# Shaping a nanobody against a DUF1292 protein

The binder covers a surface made of several strands and their adjoining loops, where hydrophobic side chains lie among many acidic ones. This surface belongs to a DUF1292 domain-containing protein from Eubacteriales, and the binder is a nanobody of 118 residues.

Target sequence: MEEYEVIRIPVSDGTEKEFAIMDTFTVEEKHYMAVSLIEEDEIQEGVYLYRYRDAEDGDIVVEQITEPAEYKRVSRAYEAR

Starting nanobody: QVQLVESGGGLVQAGGSLRLSCAASGSSFRSYVMGWYRQAPGKQRDFLAVINILGGTIYADSVKGRFTISRDNAKNTAYLQMNSLKVEDTAVYYCAARESNSGPEIYWGQGTQVTVSS

Predicted structure:
Amino acid sequence: MEEYEVIRIPVSDGTEKEFAIMDTFTVEEKHYMAVSLIEEDEIQEGVYLYRYRDAEDGDIVVEQITEPAEYKRVSRAYEAR
Amino acid sequence: QVQLVESGGGLVQAGGSLRLSCAASGSSFRSYVMGWYRQAPGKQRDFLAVINILGGTIYADSVKGRFTISRDNAKNTAYLQMNSLKVEDTAVYYCAARESNSGPEIYWGQGTQVTVSS
């Protein structure tokens, strides 16, 4: 099995969830990641797309893509990979 | 729950180079932010460099351009390449690991001595 980096991301219910980073890529000078949820040590089906940037402390700031046009553009870039 | 062991320290003349290694065992290395710090006698532990889980790096101004942090996830090892060493770089060098985007717990190695002679 392939090994993936794991990152914890706060979700809307106030908890943190673990995600496997499936891919990273750049669109129009912004950085994006494709992640899959990990539950009970298993990678779940489905991919979520986030924008990210490096934080000054070594963490990664993960941001939701809220603009529909941006999400569509990023989704197409991911699908072409 | 990661254990870290530094190596590669020693005595070197000013202007010389050393490469430090930090071998990790235990949990998944590739999901840790890895860092290097140093502590000279009577001083606080100083930040030097960090490399995140996606390869992004940050350096203290005092070592930028002279030191390079890197990682090899296949070998569970982080490195610090130190060039153009100065007497002021003499210290115990510590490897540190922290789970990315998690709480503040930092795992420390026991340190390796670097002594730079003039």

Every structure and every effect on binding described here is computed, and none is measured. Residues are numbered sequentially along each chain, without an antibody numbering scheme. All changes are in the binder, whose binding loops are CDR1, CDR2 and CDR3, and target residues are always marked as such. Each step is made on, and compared with, the best design so far.

## Step 1: R30G+N101D

Problem: Does predicted binding survive R30G+N101D intact?

Solution: No, it weakens greatly, and no reliable bound arrangement emerges. In the starting design, R30 in CDR1 forms salt bridges with target E3 and E5, while N101 in CDR3 touches target I7 and hydrogen-bonds to target D59 and I60. Glycine removes a positive charge and aspartate adds a negative one beside an acidic surface, so either could be responsible.

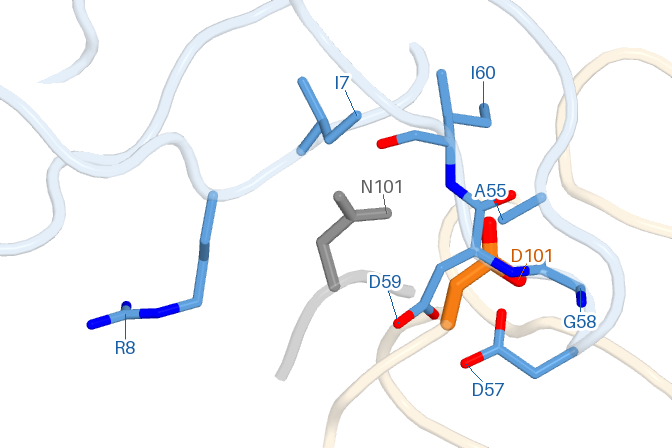
N101D overlaid on the earlier pose near target I7, D59 and I60, with the old side chain gray, the new one orange and target residues blue. Throughout, dashed lines are the polar contacts of just the one model drawn; the text goes by what most predictions agree on, which may be fewer bonds.

## Step 2: V33T+R98L

Problem: Would V33T+R98L leave the binder gripping the target any differently in the model?

Solution: Yes, far more weakly, with its placement uncertain. Before the change, V33 in CDR1 rests on target G58, and R98 in CDR3 bonds to the backbone of target D57 and pairs with target D59. Leucine can make neither polar contact, a plausible cost, though threonine may contribute.

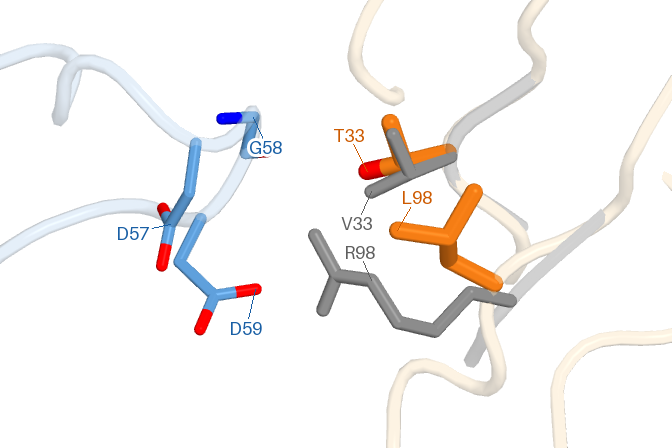
V33T+R98L overlaid on the earlier pose beside target D57, G58 and D59.

## Step 3: S31H

Problem: Could you advise whether S31H weakens or strengthens the predicted grip?

Solution: It weakens it. S31 in CDR1 hydrogen-bonds to the backbone of target V6, whereas histidine only leans against that residue. The bulky ring seems a poor exchange for a small hydroxyl that reaches the backbone.

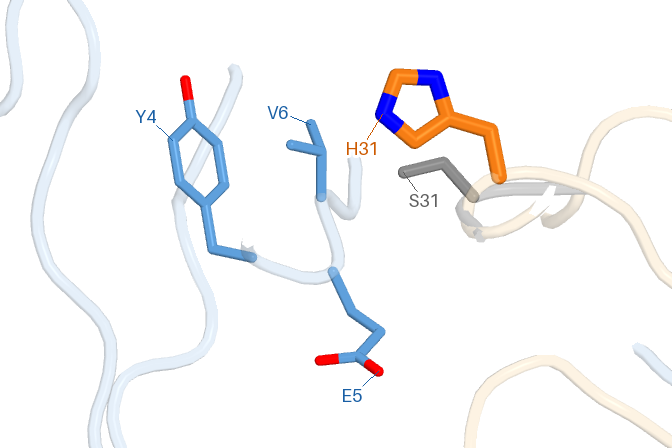
S31H beside target Y4, E5 and V6.

## Step 4: N101T

Problem: Does modelled binding come through N101T intact?

Solution: No, it weakens. Threonine keeps the contact with target I7 and the backbone bond to target D59, but hydrogen-bonds to the backbone of target R8 in place of target I60. Elsewhere, binder V33 and N52 shift from target G58 to D59, and binder S31 loses its bond to target V6. The shorter, branched side chain may seat the loops less well than asparagine.

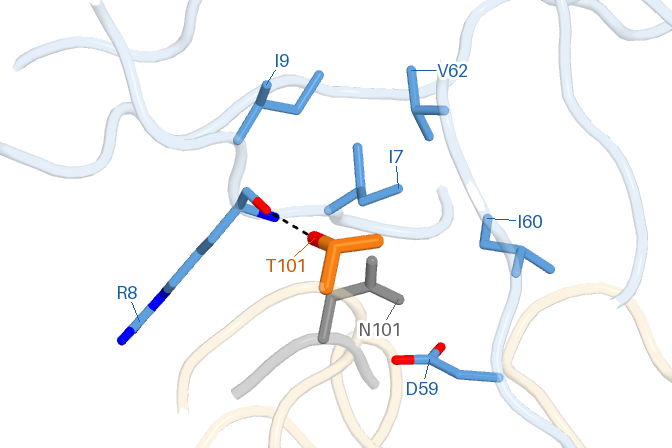
N101T among target I7, R8, D59 and I60.

## Step 5: R30N+I58Y

Problem: Would R30N+I58Y make any difference to predicted binding?

Solution: No, essentially none. N30 gives up the arginine's salt bridges and touches only target E5. In CDR2, I58 touches just target E56, while tyrosine spreads over target D54, A55 and E56 and bonds to the backbone of target D54. A loss and a gain may cancel, or neither may matter much. The starting design stays in place.

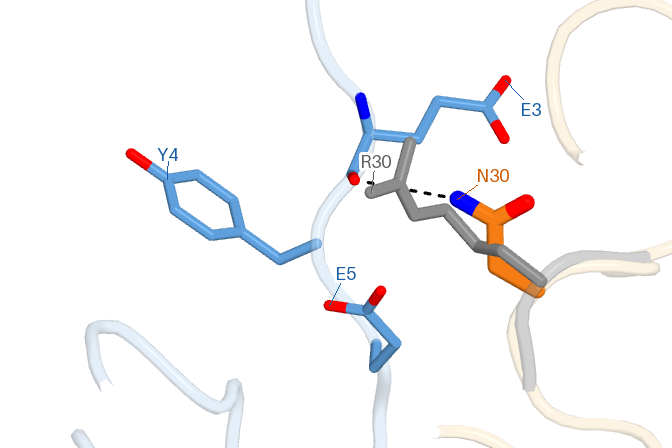
R30N beside target E3, Y4 and E5.

## Step 6: L54I+N101L

Problem: Does L54I+N101L loosen or tighten the computed grip?

Solution: It loosens it greatly, leaving no dependable model of the complex. L54 in CDR2 normally nestles against target T24, Y52 and I60, and isoleucine branches differently. Leucine at 101 resembles asparagine in size but has no side-chain hydrogen-bonding groups. Either change could spoil the fit.

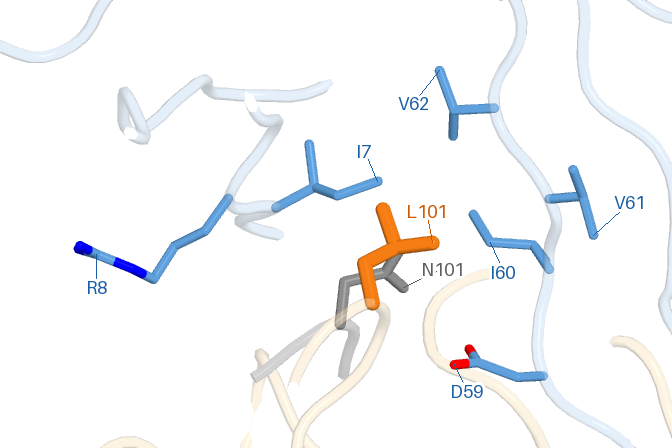
N101L near target I7, D59, I60 and V62.

## Step 7: R98K+N101G

Problem: Is predicted binding preserved after R98K+N101G?

Solution: No, it weakens. K98 keeps the salt bridge with target D59 but drops the bond to the target D57 backbone. G101 retains only its backbone bond to target D59, losing target I7 and I60. A new salt bridge from binder E99 to target R8 does not compensate. The missing asparagine is a plausible cause, but this pair cannot establish that.

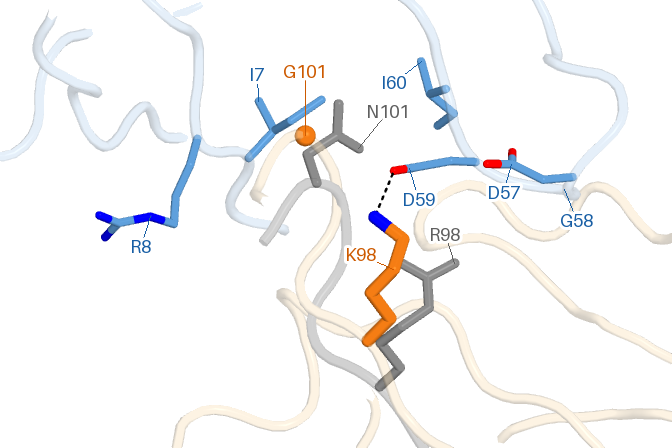
R98K+N101G near target I7, D57, D59 and I60.

## Step 8: V33R+N101F

Problem: Would the binder be expected to hold on any differently with V33R+N101F?

Solution: Yes, far more weakly, and the model cannot place it reliably. Both new side chains are much larger than the valine against target G58 and the asparagine between target I7 and I60. Crowding is a reasonable guess, and phenylalanine also lacks the amide's hydrogen bonding.

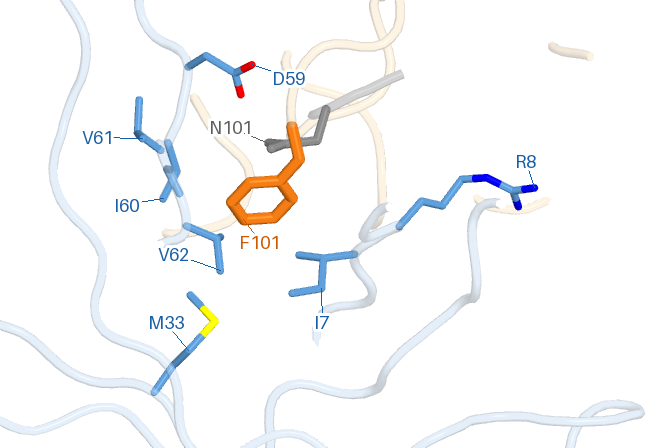
N101F near target I7, M33, I60 and V62.

## Step 9: R30Y+N52H

Problem: Can you tell me whether R30Y+N52H weakens or strengthens modelled binding?

Solution: It weakens it sharply, with no trustworthy pose. Tyrosine removes the charge facing target E3 and E5. Histidine replaces N52 in CDR2, which bonds to target D54 and lies against target G58. Since step 5 tolerates losing the arginine, the bulk of either ring seems a likelier cause than the lost charge.

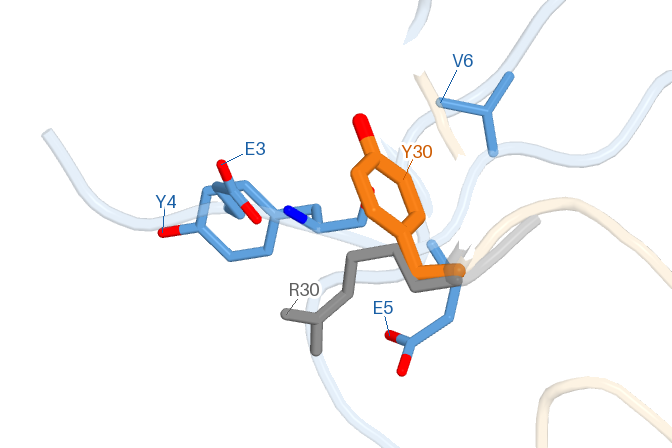
R30Y overlaid on the earlier pose beside target E3, Y4, E5 and V6.

## Step 10: R30T+I58K

Problem: Does predicted binding survive R30T+I58K intact?

Solution: Yes, and it improves. T30 gives up the salt bridges but hydrogen-bonds to the backbone of target Y4, and its own backbone bonds to that of target V6. K58 still touches target E56, reaches target G58, and bonds to the backbone of target A55 and E56, bringing positive charge to an acidic loop. Meanwhile, binder S31 loses its bond to target V6, and binder N52 switches its bond from target D54 to the target G58 backbone.

The new backbone bonds may explain the gain, though neither change can be credited alone. Both are carried forward.

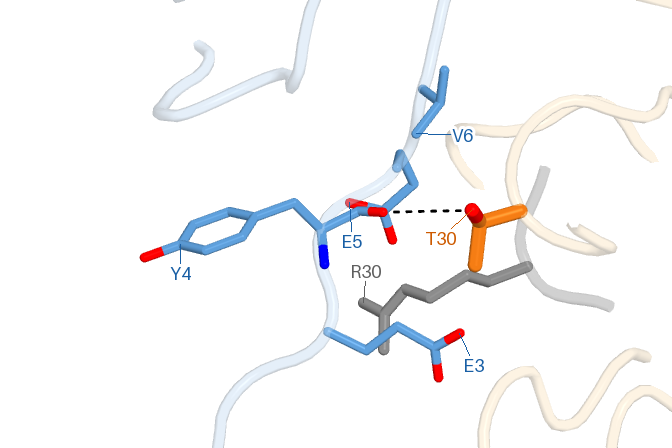
R30T alongside target E3, Y4, E5 and V6.

## Step 11: S100F+N101S

Problem: Would S100F+N101S bind any differently from the best design so far, as modelled?

Solution: Yes, far more weakly, and no convincing complex results. In the best design so far, S100 in CDR3 hydrogen-bonds to target D59, while N101 touches target I7 and V62 and bonds to the backbone of target R8 and V62. Phenylalanine has no hydroxyl, and serine may be too short to span the asparagine's partners.

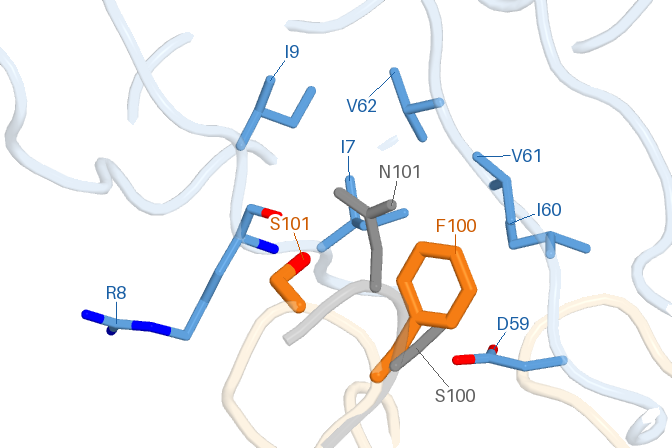
S100F+N101S overlaid on the earlier pose near target I7, R8, D59 and V62.

## Step 12: R98K

Problem: Could you advise whether R98K by itself weakens or strengthens the predicted grip?

Solution: It strengthens it. R98 at this point engages target D57, through a backbone bond and a salt bridge, whereas lysine pairs with target D59. Binder N52 also trades its bond to target G58 for contact with target I60. Lysine's compact charged tip may suit the approach to target D59. The change is kept, and it hints that glycine is the liability in step 7, although the surrounding design differs.

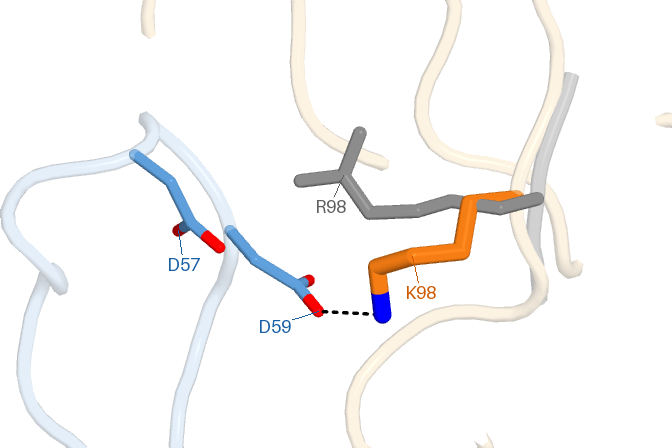
R98K beside target D57 and D59.

## Step 13: M34I+P104K

Problem: Does computed binding remain intact with M34I+P104K?

Solution: Yes, it is about the same. Neither position 34 in CDR1 nor 104 in CDR3 touches the target consistently, before or after. Binder S102 gains contact with target P10, while binder T30 loses its bond to target Y4 and binder E99 its salt bridge with target R8. These indirect shifts bring no net benefit, and the pair is not kept.

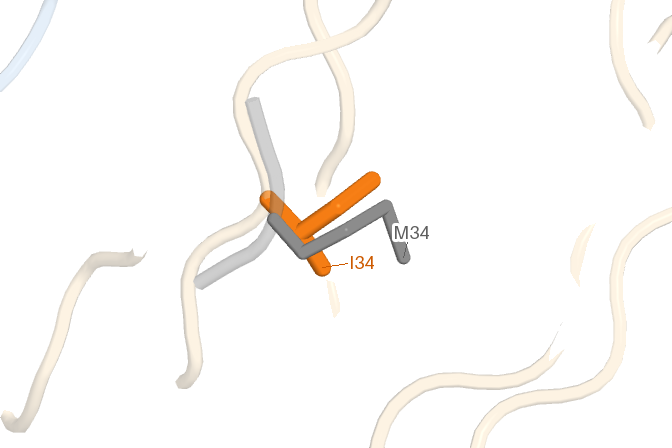
M34I, with no target residue close enough to be drawn.

## Step 14: V33H

Problem: Would V33H alter the expected strength of binding?

Solution: Yes, it makes it far weaker. Histidine keeps the valine's contact with target D59 and adds a hydrogen bond to it, but binder S100 loses its own bond to that aspartate. The ring may intrude on the CDR3 arrangement there, so an added bond need not be a gain.

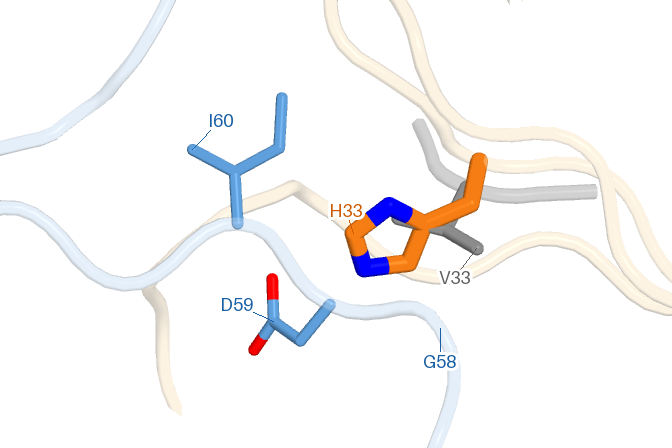
V33H beside target G58, D59 and I60.

## Step 15: K58W

Problem: Does K58W weaken or strengthen the modelled hold on the target?

Solution: It weakens it greatly. Tryptophan lies against target D54 and A55 but lacks the lysine's bonds to the backbone of target A55 and E56. Binder S31 also loses touch with target V6, and binder I53 with target I7. Losing those bonds and the positive charge probably matters more than aromatic character, given that the pair containing tyrosine in step 5 is tolerated.

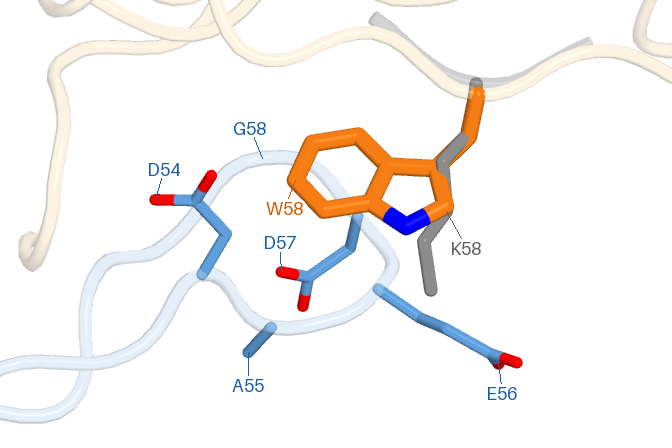
K58W beside target D54, A55, E56 and G58.

## Step 16: N52Q

Problem: Does predicted binding withstand N52Q?

Solution: No, it weakens severely, and the binder's position becomes uncertain. N52 rests against target I60, and glutamine offers the same amide one carbon farther out. This suggests little room for extra length, consistent with the result for the histidine-containing pair in step 9.

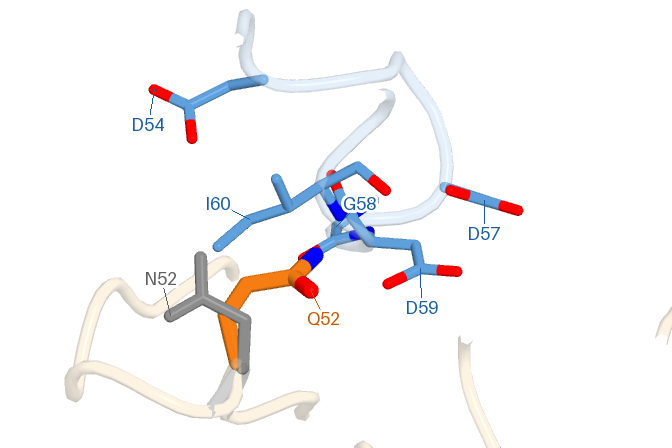
N52Q overlaid on the earlier pose near target D54, G58 and I60.

## Step 17: S28T+P104K

Problem: Would S28T+P104K leave the binder binding any differently in the prediction?

Solution: Yes, more strongly. S28 in CDR1 has no lasting target contact, but threonine, with its extra methyl group, touches target V6. Binder N52 regains its bond to the target G58 backbone. K104 makes no consistent contact, though its charge could suit an acidic target. Step 13 makes threonine the likelier contributor, but neither change is tested alone. Both are carried forward.

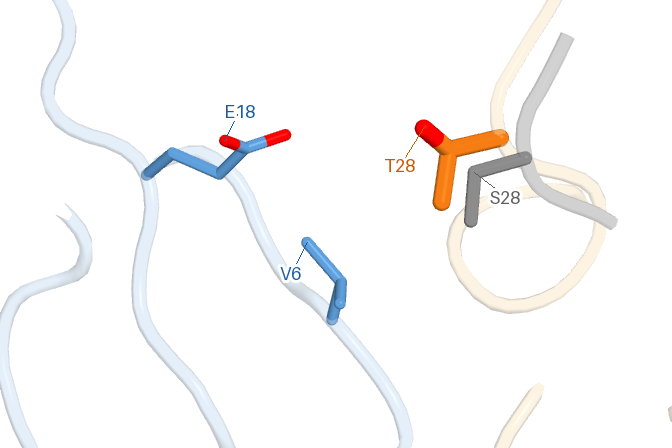
S28T near target V6 and E18.

## Step 18: K98R+N101G

Problem: Could you tell me whether K98R+N101G weakens or strengthens the computed grip?

Solution: It weakens it greatly. Arginine keeps the salt bridge with target D59, but glycine loses the contacts with target I7, R8 and V62, retaining only the backbone bond to target D59. Binder T28 also slips off target V6. The bare position 101 is a likely cause, although undoing step 12 may add to the cost.

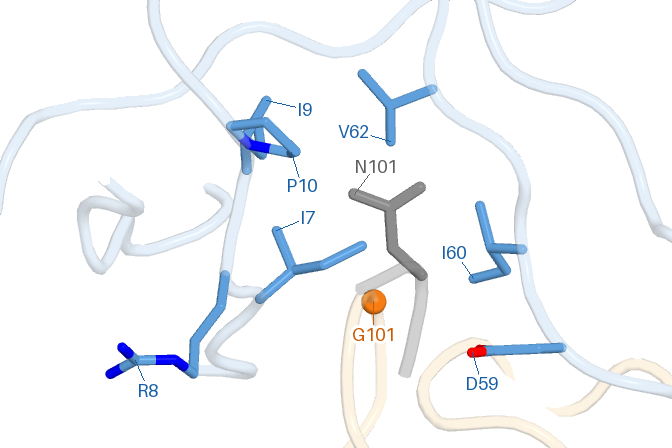
N101G near target I7, R8, D59 and V62.

## What this target wants from a binder

The best design overall comes from step 17. It carries S28T+R30T+I58K+R98K+P104K and is predicted to bind far better than the start, with a confidently modelled interface.

Final nanobody: QVQLVESGGGLVQAGGSLRLSCAASGSTFTSYVMGWYRQAPGKQRDFLAVINILGGTKYADSVKGRFTISRDNAKNTAYLQMNSLKVEDTAVYYCAAKESNSGKEIYWGQGTQVTVSS

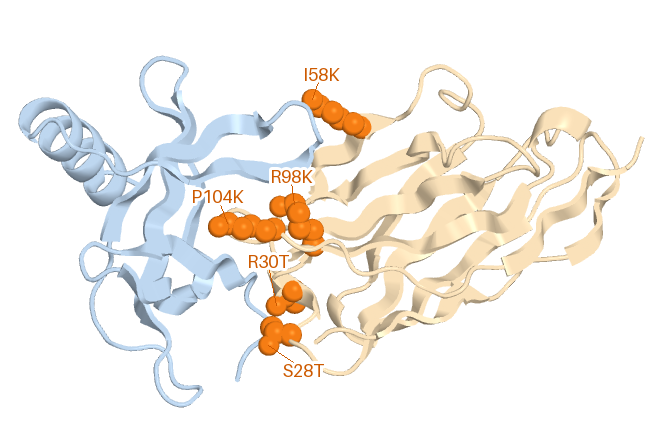
The final complex, with the target pale blue, the binder pale orange and the side chains that differ from the start as orange spheres.

Along target Y4 to V6, the predictions favor small CDR1 side chains: T30 bonding to the backbone, with T28 and S31 against target V6. Salt bridges from position 30 appear dispensable.

Around the acidic stretch from target D54 to D59, they favor lysine at binder 58 for backbone hydrogen bonds and at binder 98 for a salt bridge to target D59. Compact V33, N52 and S100 complete this region. Binder I53 and L54 supply hydrophobic contact, with I53 against target I7 and I60, and L54 against target T24, Y52 and I60, though neither is varied alone.

At binder 101, they favor asparagine, which combines contact with target I7 and V62 with hydrogen bonds to the target backbone. Every variant replacing it fares worse, although only threonine is tested by itself.

The changes to avoid, on these predictions, are histidine at 31 or 33, a longer side chain at 52, tryptophan in place of K58, and replacement of N101. Overall, the models favor side chains that fit closely and reach the target's backbone, with positive charge placed beside its acidic loop.